A glutamate set among the largely nonpolar side chains of a helix was the most distinctive residue of this site on the nucleotide excision repair endonuclease from Brevibacillus. The binder was a three-helix minibinder of 71 residues. All structures and binding outcomes were computed, and none was tested experimentally.

Target sequence: MINITVPDYQEIIIYRDIKSLRVIPRHRGGIYALFDKHDQLLWGGKSGNLRRRVRSHTTGKNKDTMAWHKEVSQIQIIYVEDAVDRAIYEAYMIGRSNPRPRYNVDLNLE

Starting binder: MSEEFLERMKERFKKLAGNKEFAEVIEKAIELYEEKIESLNPSSPEEKEYAEKARELLKIMKEIIEEIKSQ

In silico complex, binder last:
Amino acid sequence: MINITVPDYQEIIIYRDIKSLRVIPRHRGGIYALFDKHDQLLWGGKSGNLRRRVRSHTTGKNKDTMAWHKEVSQIQIIYVEDAVDRAIYEAYMIGRSNPRPRYNVDLNLE
Amino acid sequence: MSEEFLERMKERFKKLAGNKEFAEVIEKAIELYEEKIESLNPSSPEEKEYAEKARELLKIMKEIIEEIKSQ
């Protein structure tokens, strides 16, 4: 579970069927976290286009995640349209994680 | 990174910095970002640009945290 509370509370959206990423709206930005089937945090990041970014990390097409992408079984998202807030919320999510993300973080700047 | 983006980030962090726990949490995230950046072996122009921009963001975050801590 994403473990952050910041000003302007936002809902955490959980997707457990990673084969159906079409449910993530196109052109929405936010922060995201990837978990394995044991609810262990694998990876965290942010994007101005969550659907595209999450898909790249779950289909083996991104060099950062291709070695372990098949371990992903759950995706959690907070939609955050403001790019500055995304950067702050991502850092806060990552810094509060315990244990830390197993495969570290996305360095996406959008 | 636009000057407007940087000023907005500074203002946003400043509003949150009255919470010491927030600053400590961000410092922990910075350690993970540094570790990730140091593990990169960028080879393509796209990868090198990405790494450079990630370093820029990290530098900005560090500067903001240092400024907040100095009060």

Step 1 introduced I26→V/A29→G/L32→I in the binder's second helix, and predicted association improved. V26 kept the target's Y92 but let go of A91, G29 only grazed the target helix, and I32 took over leucine's contacts with target I94 and R100. Less bulk may have let the helices settle together, though no single mutation could be credited. This became the current lead.

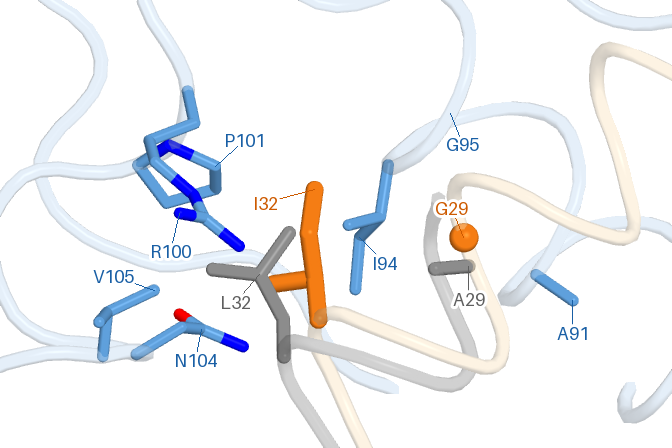
L32→I and A29→G near target A91, I94, G95 and R100, with old side chains gray, new ones orange and target residues blue. Dashes in these pictures mark polar contacts in a single prediction; the text counts only contacts that most of the models share.

In step 2, V25→A/K28→R was set against the current lead, and its modelled binding was inferior. On the second helix, A25 still touched target Y92 and R96 but lost G95. R28 added a hydrogen bond to that glycine's backbone, apparently too little to compensate.

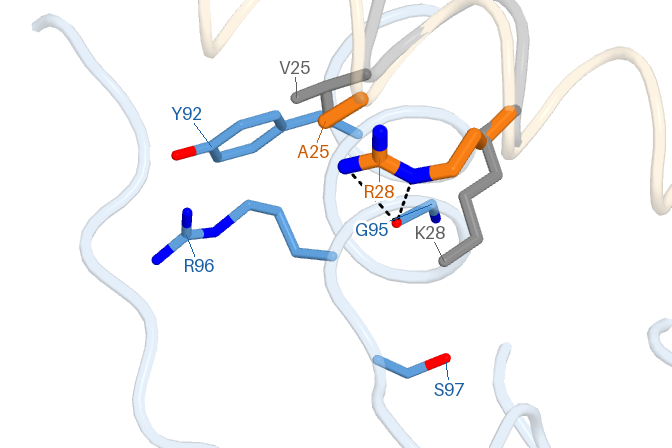
V25→A and K28→R beside target Y92, G95 and R96.

Step 3's F22→M/E35→W lost heavily on predicted affinity. M22 kept target P7 and Y92 but no longer reached I88, while W35 traded a salt bridge with target R100 for contact with V105. Either loss, at opposite ends of the second helix, could have been responsible.

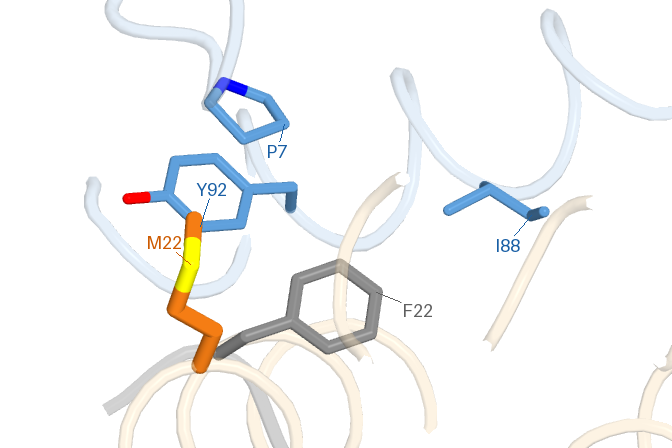
F22→M among target P7, I88 and Y92.

With M1→L/A54→V in step 4, computed association strengthened. Binder position 1 had no lasting target contact either way. In the third helix, V54 reached target L109 where alanine had made no steady contact, so added nonpolar packing was the likelier cause. Both mutations were carried forward.

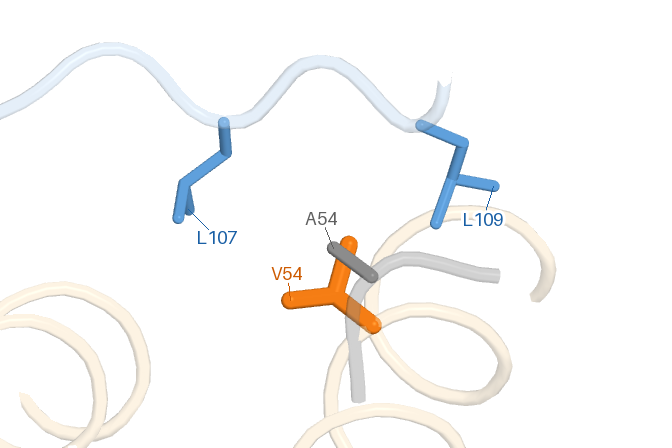
A54→V next to target L107 and L109.

In step 5, F22→P/I32→F/Y33→A was compared with the new lead, and its predicted binding was far inferior. The variant could not be placed reliably on the target, leaving its contacts unknown. In the lead, F22 had rested on target P7, I88 and Y92, I32 on I94 and R100, and Y33 had hydrogen-bonded to the site's glutamate, E90. Removing both rings, putting proline in a helix or crowding position 32 might each have contributed.

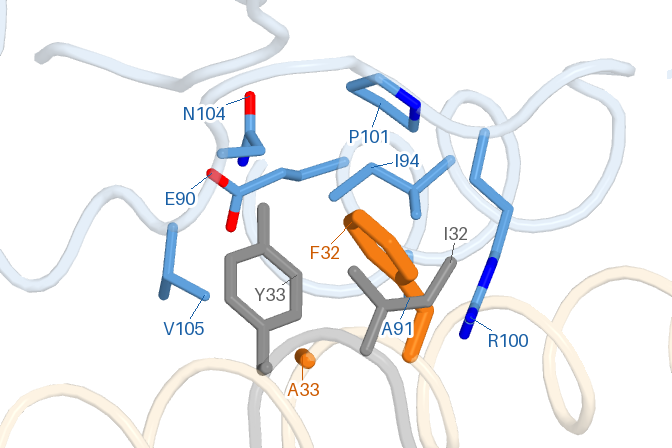
I32→F and Y33→A with target E90, I94, R100 and V105.

Y33→H, alone in step 6, lost on expected affinity. Histidine still touched target E90 and V105, but gave up the hydrogen bond and the contacts with I94 and L107. The shorter ring apparently could not match tyrosine, which covered nonpolar surface while presenting a hydroxyl to the carboxylate.

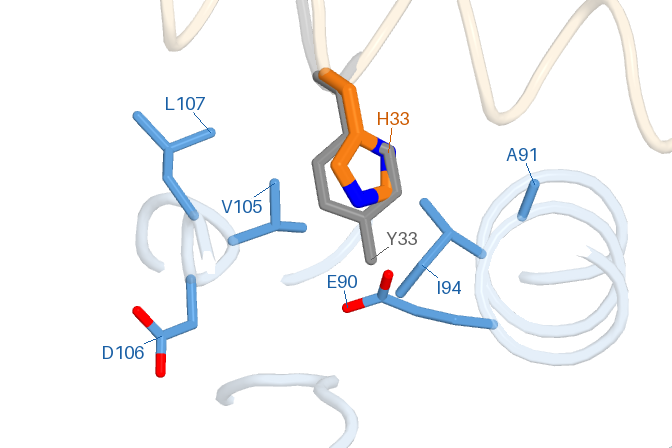
Y33→H facing target E90, I94, V105 and L107.

With R12→W/L16→Y/E21→Y in step 7, modelled association deteriorated sharply. No dependable binding arrangement emerged. The mutations removed the charges behind the binder's salt bridges from R12 to target D85 and from loop residue E21 to target R96, and enlarged the side chain facing target P7. Lost charge pairing and added bulk were both plausible causes.

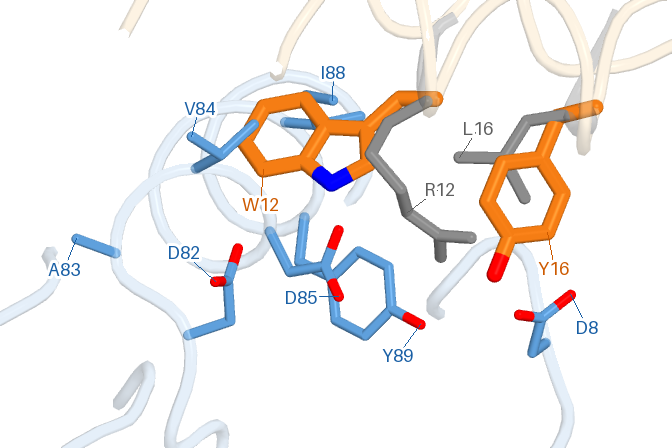
R12→W and L16→Y, laid onto the earlier design's pose, near target D8, V84, D85 and I88.

Step 8 set F5→H/R12→E/I32→Y against the current lead, and computed binding was much weaker. In the first helix, H5 lost the phenylalanine's hold on target A83 and V84, and E12 put a negative charge beside target D85. Y32 kept target I94 but not R100, and the binder shifted. Repulsion probably added to the cost of the lost packing.

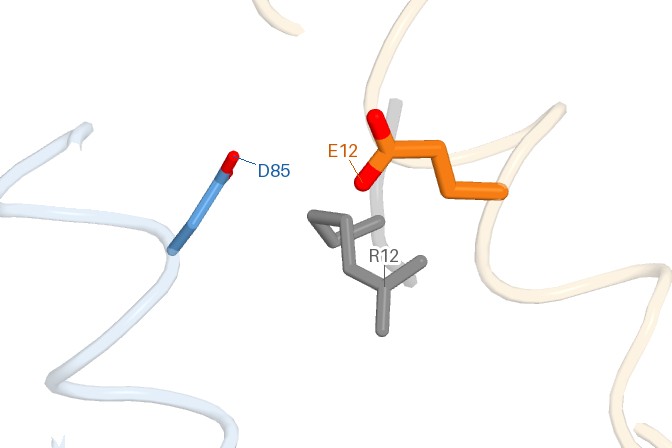
R12→E beside target D85, with the old binder laid onto the new pose.

In step 9, R12→E/Y33→L lost on predicted affinity. E12 again faced the like charge of target D85, and the binder again moved. L33 lay against target A91, I94 and V105, but had no hydroxyl to offer E90. Nonpolar contact did not seem to replace the polar pairings.

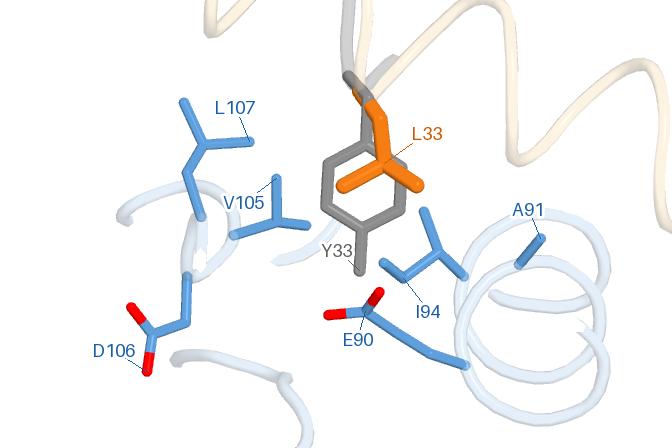
Y33→L among target E90, A91, I94 and V105.

With R8→H/K53→E in step 10, association was predicted to weaken. H8 made a hydrogen bond to target D82 in place of arginine's salt bridge, while E53 touched target L109 as lysine had. The lost bridge was the more visible cause, although reversing the charge at binder position 53 may also have mattered.

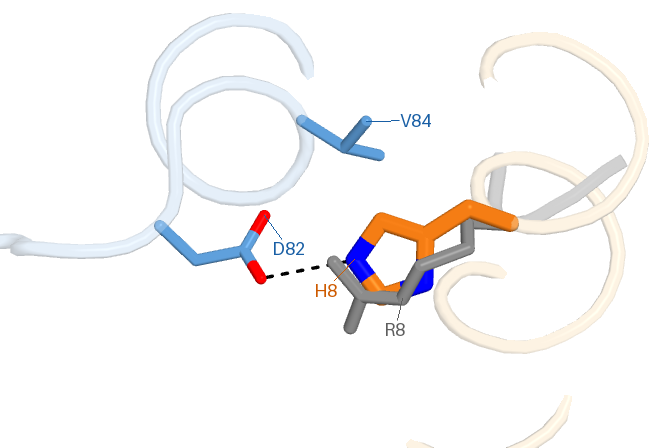
R8→H next to target D82 and V84.

Step 11's R12→Y/I32→L was weighed against the current lead, and its modelled binding was far inferior. Y12 hydrogen-bonded to target D85 and added I2 and I88, and the restored L32 added target P101. However, the salt bridge to D85 was gone and binder F22 slipped off target P7. Broader contact seemed a poor substitute for a matched charge.

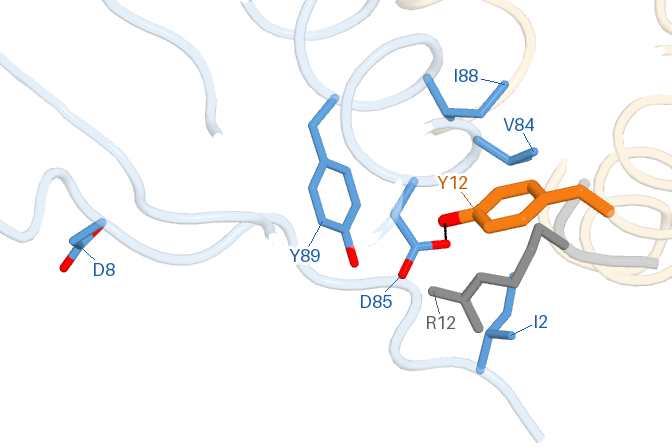
R12→Y with target I2, V84, D85 and I88.

V25→A, by itself in step 12, lost on computed affinity. Alanine again fell short of target G95, and binder F22 exchanged target P7 for Y89. Because glycine has no side chain, valine's branches probably filled space that alanine left empty.

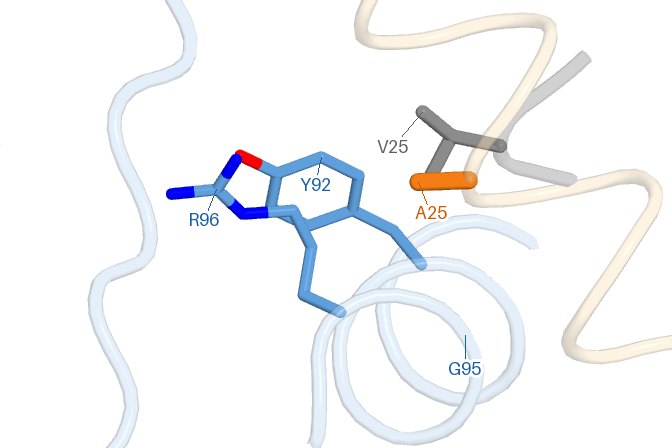
V25→A opposite target Y92, G95 and R96.

With F5→W/K28→F in step 13, predicted association deteriorated greatly. W5 held target V84 but not A83, F28 only brushed target G95 where lysine had rested, and binder Y50 lost its packing against target L107. The bigger side chains may have fitted poorly, but these modest changes did not fully explain so large a drop.

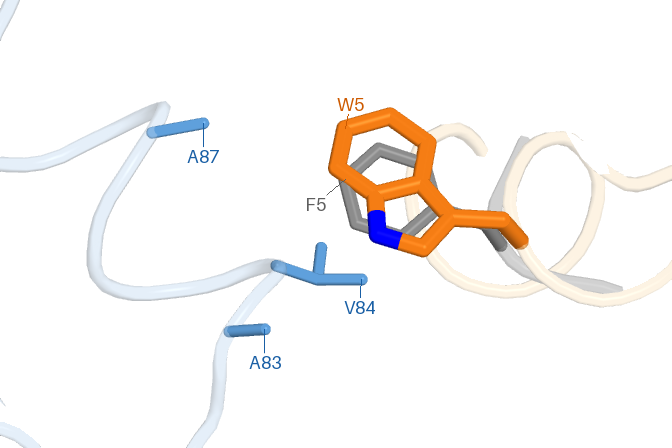
F5→W near target A83, V84 and A87.

In step 14, L16→G was set against the current lead, and its expected binding was far poorer. Glycine gave up leucine's contact with target P7, and binder F22 also came away from that proline. Besides opening this nonpolar cluster, the flexible glycine may have loosened the first helix.

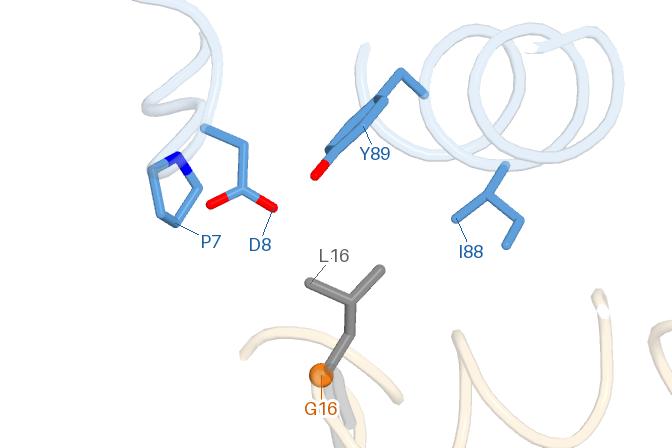
L16→G with target P7, D8, I88 and Y89.

Step 15's V25→A/E35→R/K36→V lost by a wide margin on modelled affinity. A25 again missed target G95, and R35 could not pair with the similarly charged target R100. V36 scarcely reached target N104, whereas lysine's long chain had lain along N104, V105 and L107. The losses probably accumulated.

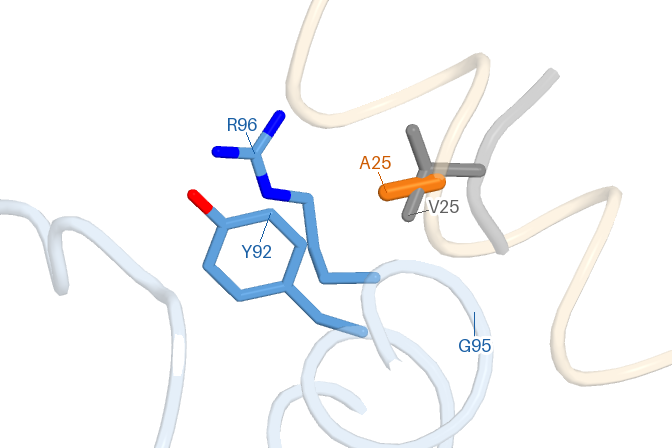
V25→A alongside target Y92, G95 and R96.

With Y50→F in step 16, predicted association improved. This third-helix ring stayed against target L107, N108 and L109 while giving up its hydrogen bonds to their backbone. Elsewhere, binder I32 gained target V105 and K28 left target G95. The hydroxyl's bonds may not have repaid the cost of removing it from water. The mutation was kept.

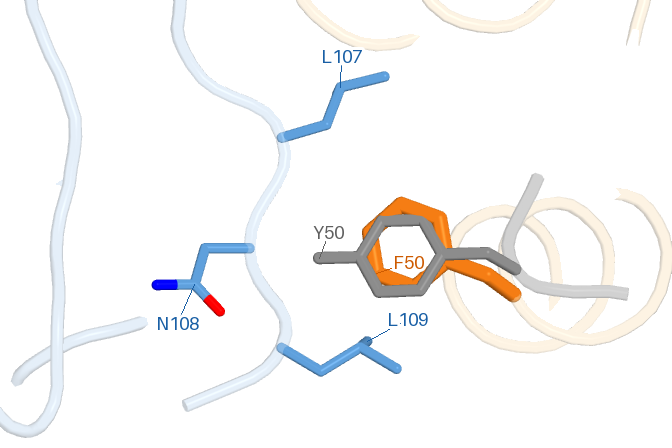
Y50→F against target L107, N108 and L109.

The best design overall carried M1→L/I26→V/A29→G/L32→I/Y50→F/A54→V. It was predicted to bind far better than the starting binder, through a confidently modelled interface.

Final binder: LSEEFLERMKERFKKLAGNKEFAEVVEKGIEIYEEKIESLNPSSPEEKEFAEKVRELLKIMKEIIEEIKSQ

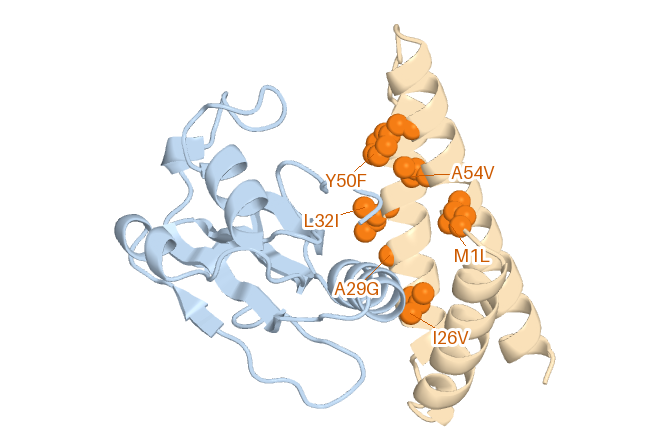
The whole final complex, with the target pale blue, the binder pale orange and side chains that differ from the start as orange spheres.

Taken together, the predictions favored a nonpolar face flanked by complementary charges: binder R8 and R12 opposite target D82 and D85, and E35 opposite target R100. They favored F5 on target A83 and V84, L16 and F22 around target P7, valine at binder position 25 over target G95, and a long K36 along the target's loop. The compact V26, G29 and I32 were favored as a set, and nonpolar F50 and V54 suited the region around target L109. Tyrosine was preferred at binder position 33, where its hydroxyl met target E90, but phenylalanine at position 50, where the hydroxyl's partners had been backbone groups. The predictions disfavored shrinking binder positions 16, 25 or 33, along with variants that put like charges opposite target D85 or R100 or replaced salt bridges with aromatic rings.